# Edits to a nanobody designed against an anti-sigma factor antagonist

Target, an anti-sigma factor antagonist from Bacteroidota: MKFTHYVEKDVSIVALEGNLLGEADSQPTLEFIQNQIGEGHKHFVLNLSLLKYVNSTGLSVLLTTLSKSRNAGGDLVLVNIPEQLRQLLQITKLIDVFTEYSSDKEGIDKFS

Starting nanobody, numbered sequentially along the chain: EVQLVESGGGLVQAGGSLRLSCVASGITISNHIFAWYRQPPGNERDWVATIFRDLTSYADSVKGRFTVSRDNAKNTLYLQMNSLEPEDTATYYCWDINTYIWGQGTLVTVSS

Computed backbone of the complex, before any changes:
Amino acid sequence: MKFTHYVEKDVSIVALEGNLLGEADSQPTLEFIQNQIGEGHKHFVLNLSLLKYVNSTGLSVLLTTLSKSRNAGGDLVLVNIPEQLRQLLQITKLIDVFTEYSSDKEGIDKFS
Amino acid sequence: EVQLVESGGGLVQAGGSLRLSCVASGITISNHIFAWYRQPPGNERDWVATIFRDLTSYADSVKGRFTVSRDNAKNTLYLQMNSLEPEDTATYYCWDINTYIWGQGTLVTVSS
């Protein structure tokens, strides 16, 4: 899994690309987000438009990231949940733990 | 091998309370997604609650009455059920979503 990032209006935007299958393939992304929290960024937008595949262990990674953001006093929102992840969130009954937007801008505006 | 063992079911009068336990072995529960389901007699399994770390979600029919929790030191999940109604009569199961392992179930009977 790859990611790109930028910061706008004190919101960290992280775009994920490829497969989210667990901690091993997401380790660089998790370290980046943890470092952002350490630098005082606590509001995150995860853009999922380019995710290809996600399993239940990958969902655990997303939930861990949400939990870390909230424990830092912030929040994390998702942009463009792919259909496979939406089905997984519905099966696990966790769809309502995340807030979803259609664009990075809407996600950024949530924290303004 | 992952095993989940539920306990704490029994007969209780309407308005009463029970606490169910789900003891896990073969895994450490801290990074797994767990759910409680229930199966009323002659019916399908219905979702009750999901828990991952400090994140929880509840079915509308149990919100405000049931609380899911966990004790990592005891490797145990709990379902506290308050203000029980006859409609809560069911076999209650815990489920580890990451491994797809279910417990054997524990029967709760609520009498009027």

All structures and binding changes were computed, and none was measured experimentally.

## F52I and L55F

In the binder's CDR2, F52 packed against target S60 and L63, and L55 against L63 and L66. With F52I and L55F, predicted affinity was essentially unchanged, and the starting design remained the baseline. The pose shifted: I52 added target L59, F55 traded L66 for L94 and V97, and binder R53 formed a salt bridge with target E23. Losses elsewhere, including binder D54's hydrogen bond to target S67, may have offset these gains.

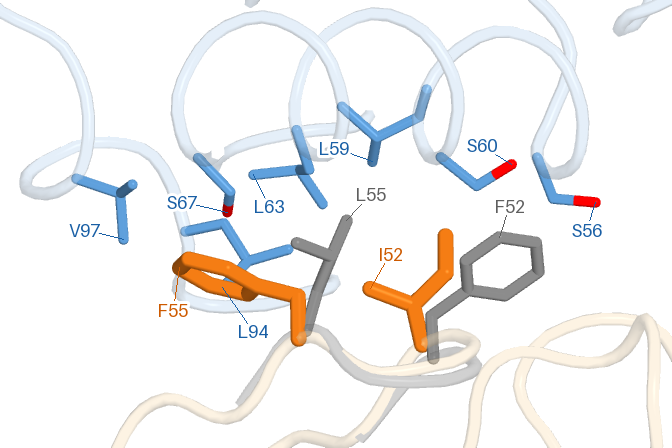
F52I and L55F near target L59, S60, L63 and V97, with the old binder overlaid on the new pose (old side chains gray, new orange, target blue). Here and below, any dashes link polar atoms that lie close in one sampled model; the text counts only contacts that most of the models share.

## R53Q and N98L

R53Q replaced a CDR2 arginine that grazed target T64 and S67, while N98L removed CDR3 hydrogen bonds to target S60 and the S56 backbone. The mutant ranked higher and became the baseline. Q53 hydrogen-bonded to target T64 and L98 packed against S56, although binder D54 lost its bond to S67. The shorter glutamine may have suited the helix surface, but neither edit was tested alone.

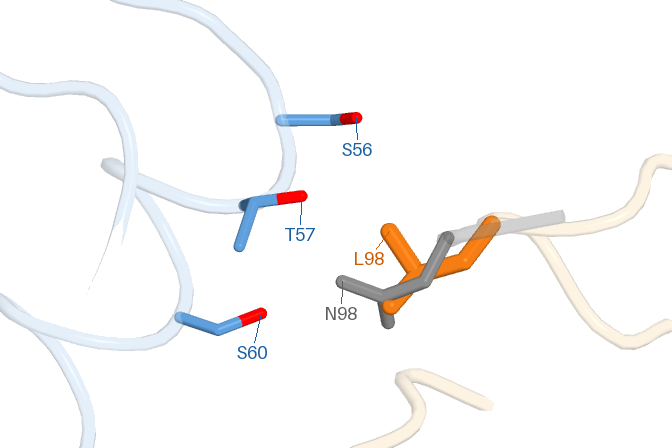
N98L beside target S56, T57 and S60.

## T50I and L55F

Binder T50, in CDR2, hydrogen-bonded to the target's T92 backbone and packed against L94; L55 lay against target L63, L66 and S67. T50I with L55F gave a far poorer predicted binder. No reliable pose emerged. Isoleucine lacks threonine's hydroxyl, so losing the backbone bond was a plausible cause.

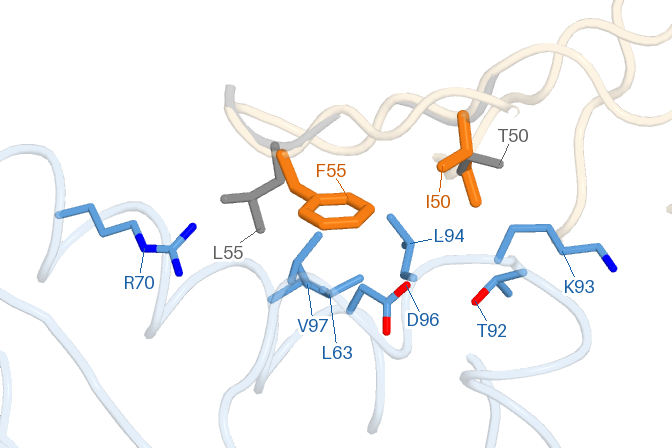
T50I and L55F overlaid on the earlier pose, near target L63, T92 and L94.

## L55F and L98W

L55F and L98W enlarged two leucines, the first touching target L63, L66 and S67, the second S56. Predicted affinity fell. F55 kept those partners and added target V97, while W98 moved from S56 to T57. The added contact did not explain the decline, though the rings may have fitted less comfortably.

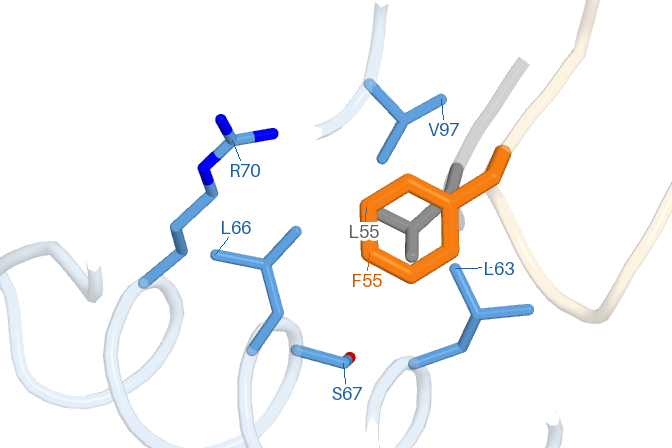
L55F among target L63, L66, S67 and V97.

## L55I and I97H

L55I altered the branching of the leucine on target L63, L66 and S67, and I97H replaced a CDR3 residue that packed against target T92. This mutant ranked far higher, and both edits entered the baseline. I55 exchanged S67 for V97, giving it wholly hydrophobic partners. H97 kept T92, reached I91 and hydrogen-bonded to S56. Either improved fit could have contributed.

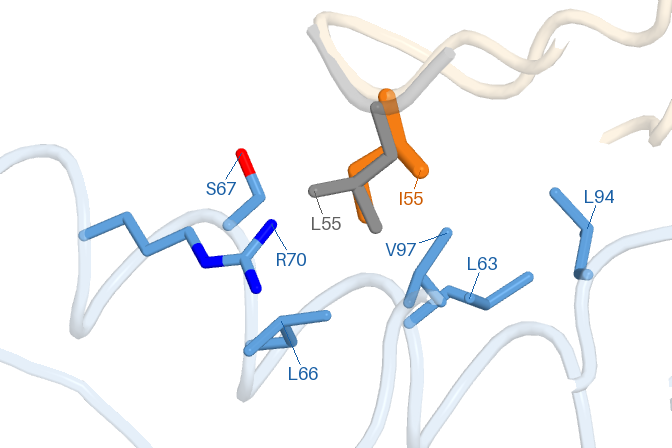
L55I with target L63, L66, S67 and V97.

## I33Y and L98S

I33Y changed a CDR1 residue resting on target L59, L63 and T92, and L98S shortened one that now only brushed target S56, T57 and S60. The pair was expected to hurt considerably. Y33 kept its packing, added L94 and made hydrogen bonds to S56 and S60, but S98 had no stable contact and binder F52 lost target T64. Tyrosine may have crowded the site despite its extra contacts.

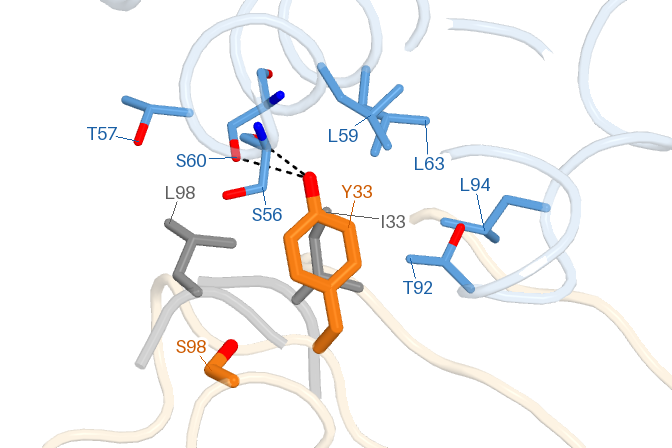
I33Y and L98S near target S56, L59, S60, L63 and T92.

## T50L and L98H

T50L replaced the threonine bonded to the target's T92 backbone, and L98H the leucine skimming target S56, T57 and S60. Predicted affinity dropped steeply. H98 packed on S56 and hydrogen-bonded to S60, but L50 retained only L94. Binder S57 also lost its bond to the target's K93 backbone, suggesting a loosened grip on that loop.

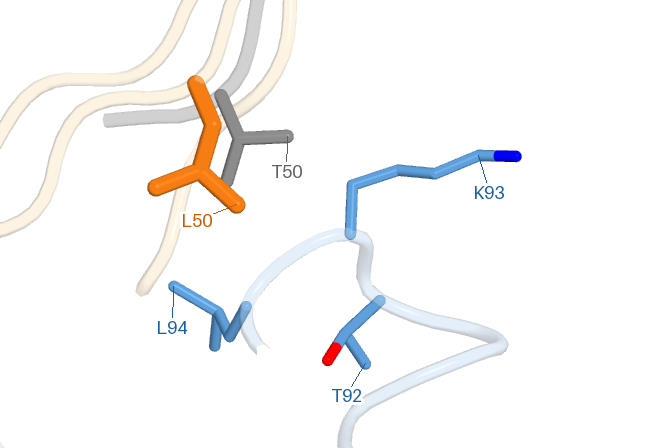
T50L next to target T92, K93 and L94.

## N31L and D54V

Binder N31, in CDR1, hydrogen-bonded through its backbone to target S60, and D54 lay at the fringe by target S67 and N71. The N31L and D54V mutant ranked lower. The backbone bond survived and V54 packed against S67, so the contacts offered no explanation. Exposing hydrophobic groups at a polar edge may have been unfavorable.

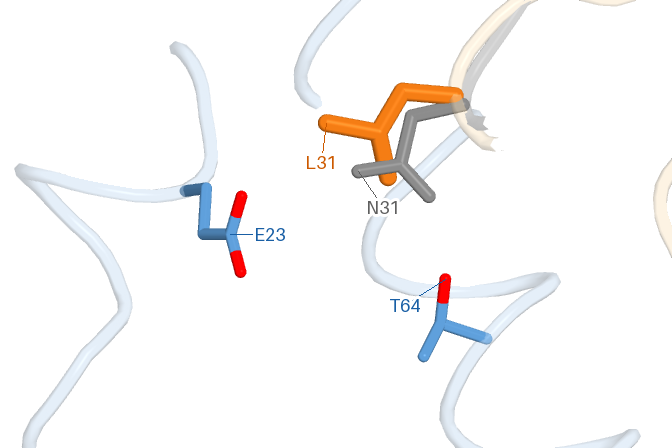
N31L with target E23 and T64.

## T50D and F52Y

T50D put a charge where threonine met the target's T92 backbone and L94, and F52Y added a hydroxyl to the ring on target S60, L63 and T64. The result was a much poorer predicted binder, with no dependable pose. Aspartate would normally be unable to donate the hydrogen bond, and either new polar group might have been costly to bury.

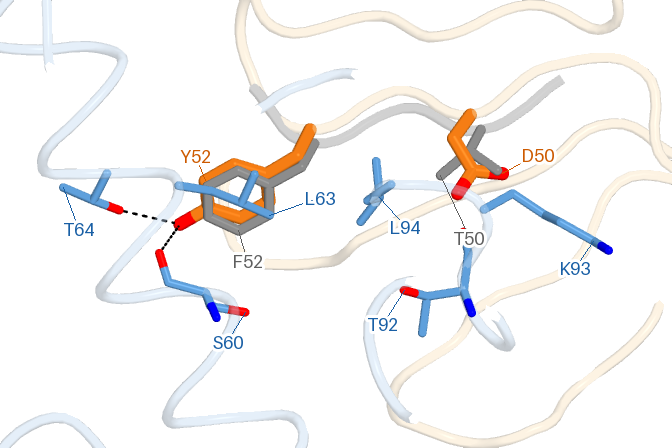
T50D and F52Y near target S60, L63, T92 and L94.

## L98R and Y100K

L98R and Y100K introduced positive charges into CDR3, where L98 lightly touched target S56, T57 and S60, and Y100 grazed S56. The ranking held about level, and neither edit was kept. R98 stayed marginal and K100 had no lasting contact, so both charges probably remained in solvent.

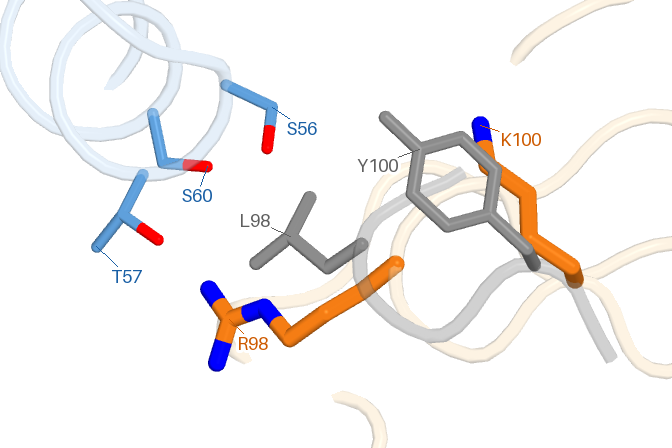
L98R and Y100K beside target S56, T57 and S60.

## T50M and S57Q

T50M and S57Q replaced the CDR2 residues hydrogen-bonded to the backbone of target T92 and K93, respectively. The mutant ranked far below the baseline. M50 packed against target L94 and Q57 against V97, but both bonds were gone. Packing by longer side chains apparently could not substitute for them.

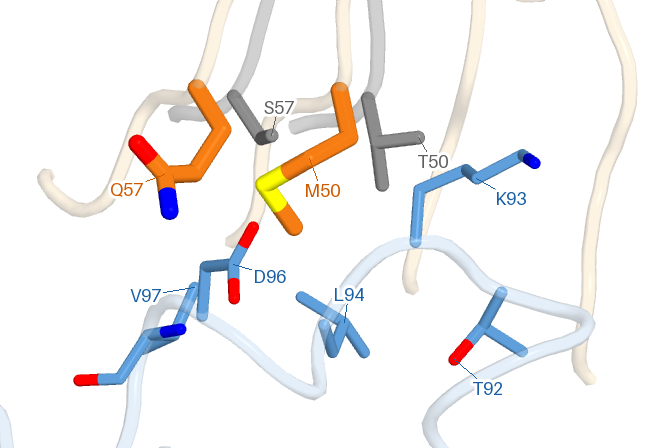
T50M and S57Q along target T92, K93, L94 and V97.

## T50Y and F52Q

T50Y placed a large ring at the contact with target T92 and L94, while F52Q removed the ring lying on target S60, L63 and T64. These edits were expected to hurt severely. The complex could not be modelled with confidence. Tyrosine was probably too large to reproduce threonine's bond, and glutamine offered L63 less hydrophobic surface.

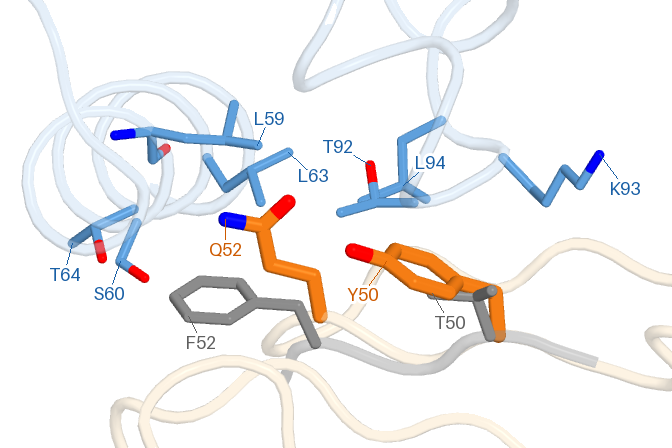
T50Y and F52Q superimposed on the earlier pose, near target L63, T92 and L94.

## F52R and L98N

F52R substituted arginine for the phenylalanine on target S60, L63 and T64, and L98N restored the original asparagine near target S56, T57 and S60. Predicted affinity fell sharply, and no credible pose was found. Because the starting design had docked with N98, a charge against hydrophobic L63 was the likelier cause.

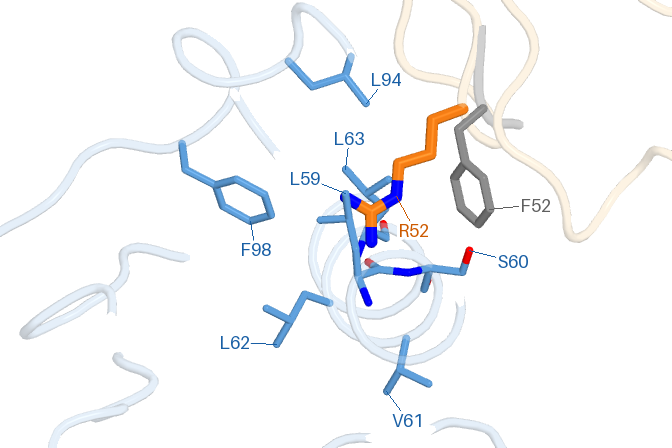
F52R overlaid on the earlier pose, near target L59, S60 and L63.

## H97K and L98I

Binder H97 hydrogen-bonded to target S56 and packed against I91 and T92, while L98 made only glancing contacts nearby. H97K with L98I ranked much lower. I98 packed on target S56, but K97 kept only T92. A flexible, charged chain probably could not fill the imidazole's place beside I91.

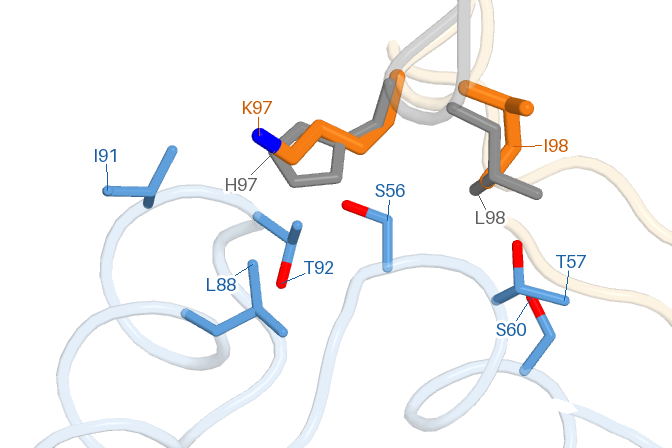
H97K and L98I with target S56, I91 and T92.

## T56E and S57T

In CDR2, T56E changed a residue just reaching target V97, and S57T the serine bonded to the target's K93 backbone. Predicted affinity hardly moved, and the baseline stood. Binder E56 had no steady partner, while binder T57 preserved the bond, presumably because it too has a short hydroxyl side chain.

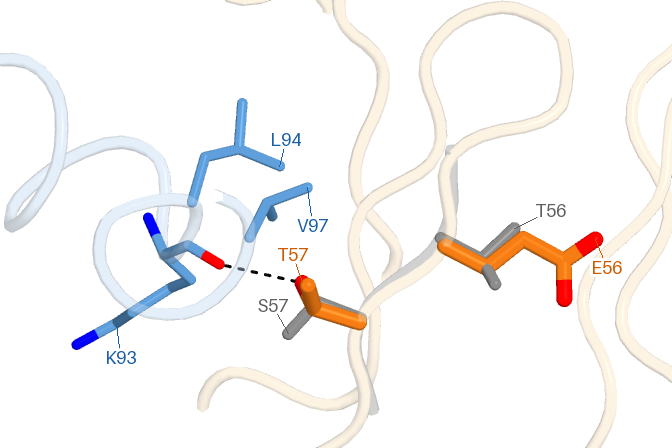
T56E and S57T near target K93, L94 and V97.

## S30E and F52I

S30E altered a CDR1 residue with no persistent target contact, and F52I shrank the side chain on target S60, L63 and T64. The mutant was a better predicted binder and became the baseline. E30 stayed unengaged, and I52 kept S60 and L63. Binder I33, Q53 and L98 gained packing on target S60, S67 and T57, respectively. The smaller residue may have allowed closer seating, although F52I had brought no net gain alongside L55F, and a contribution from E30 could not be excluded.

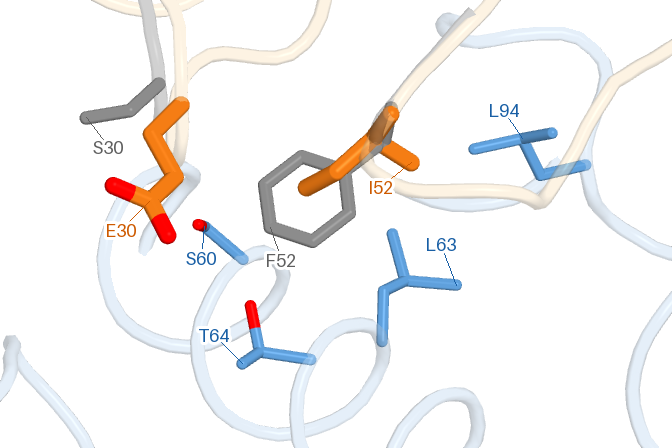
S30E and F52I, with target S60, L63, T64 and L94.

## I55L and H97I

I55L and H97I restored two starting residues, where I55 touched target L63, L66 and V97, and H97 touched target I91 and T92. The reversal ranked far lower. L55 traded V97 for S67, I97 lost I91, and binder I33 lost target T92. This supported the value of the I55 and H97 pair without separating their effects.

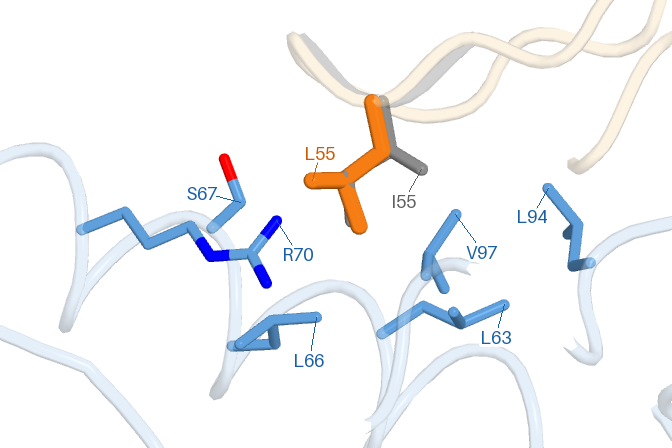
I55L among target L63, L66, S67 and V97.

## Final design and target preferences

The best design carried S30E, F52I, R53Q, L55I, I97H and N98L. It ranked far above the start, with a confidently predicted interface.

Final sequence: EVQLVESGGGLVQAGGSLRLSCVASGITIENHIFAWYRQPPGNERDWVATIIQDITSYADSVKGRFTVSRDNAKNTLYLQMNSLEPEDTATYYCWDHLTYIWGQGTLVTVSS

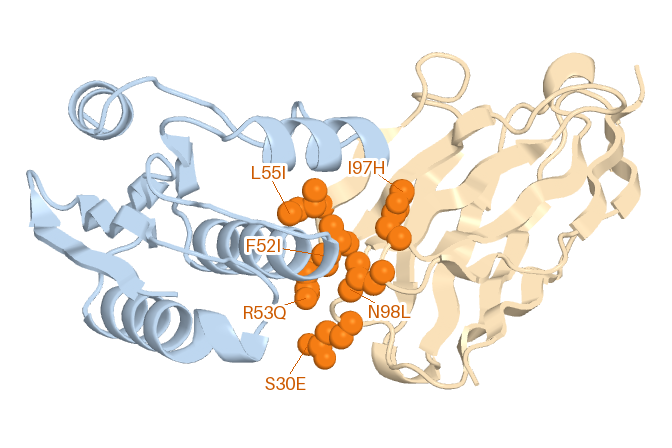
The final complex, with the target pale blue, the binder pale orange and the changed side chains as orange spheres.

The predictions favored compact hydrophobic residues around target L63: binder I33 also covering L59 and T92, I52 beside S60, and I55 reaching L66 and V97. They also favored short hydroxyl side chains bonded to the target backbone, with threonine at binder position 50 for T92 and serine or threonine at 57 for K93, against which framework W47 packed. Histidine suited binder position 97, against target I91 and T92, and glutamine suited 53, by T64 and S67. Binder L98 covered target S56 and T57, though arginine appeared tolerable there.

Every mutant that replaced binder T50 ranked far lower, as did those with polar or charged residues at 52, tyrosine at 33, or lysine or isoleucine at 97. Because edits came in pairs, these warnings remained inferences. Charges were accommodated at the periphery, at binder positions 30, 56 and 100, and extra contacts alone did not reliably raise predicted affinity.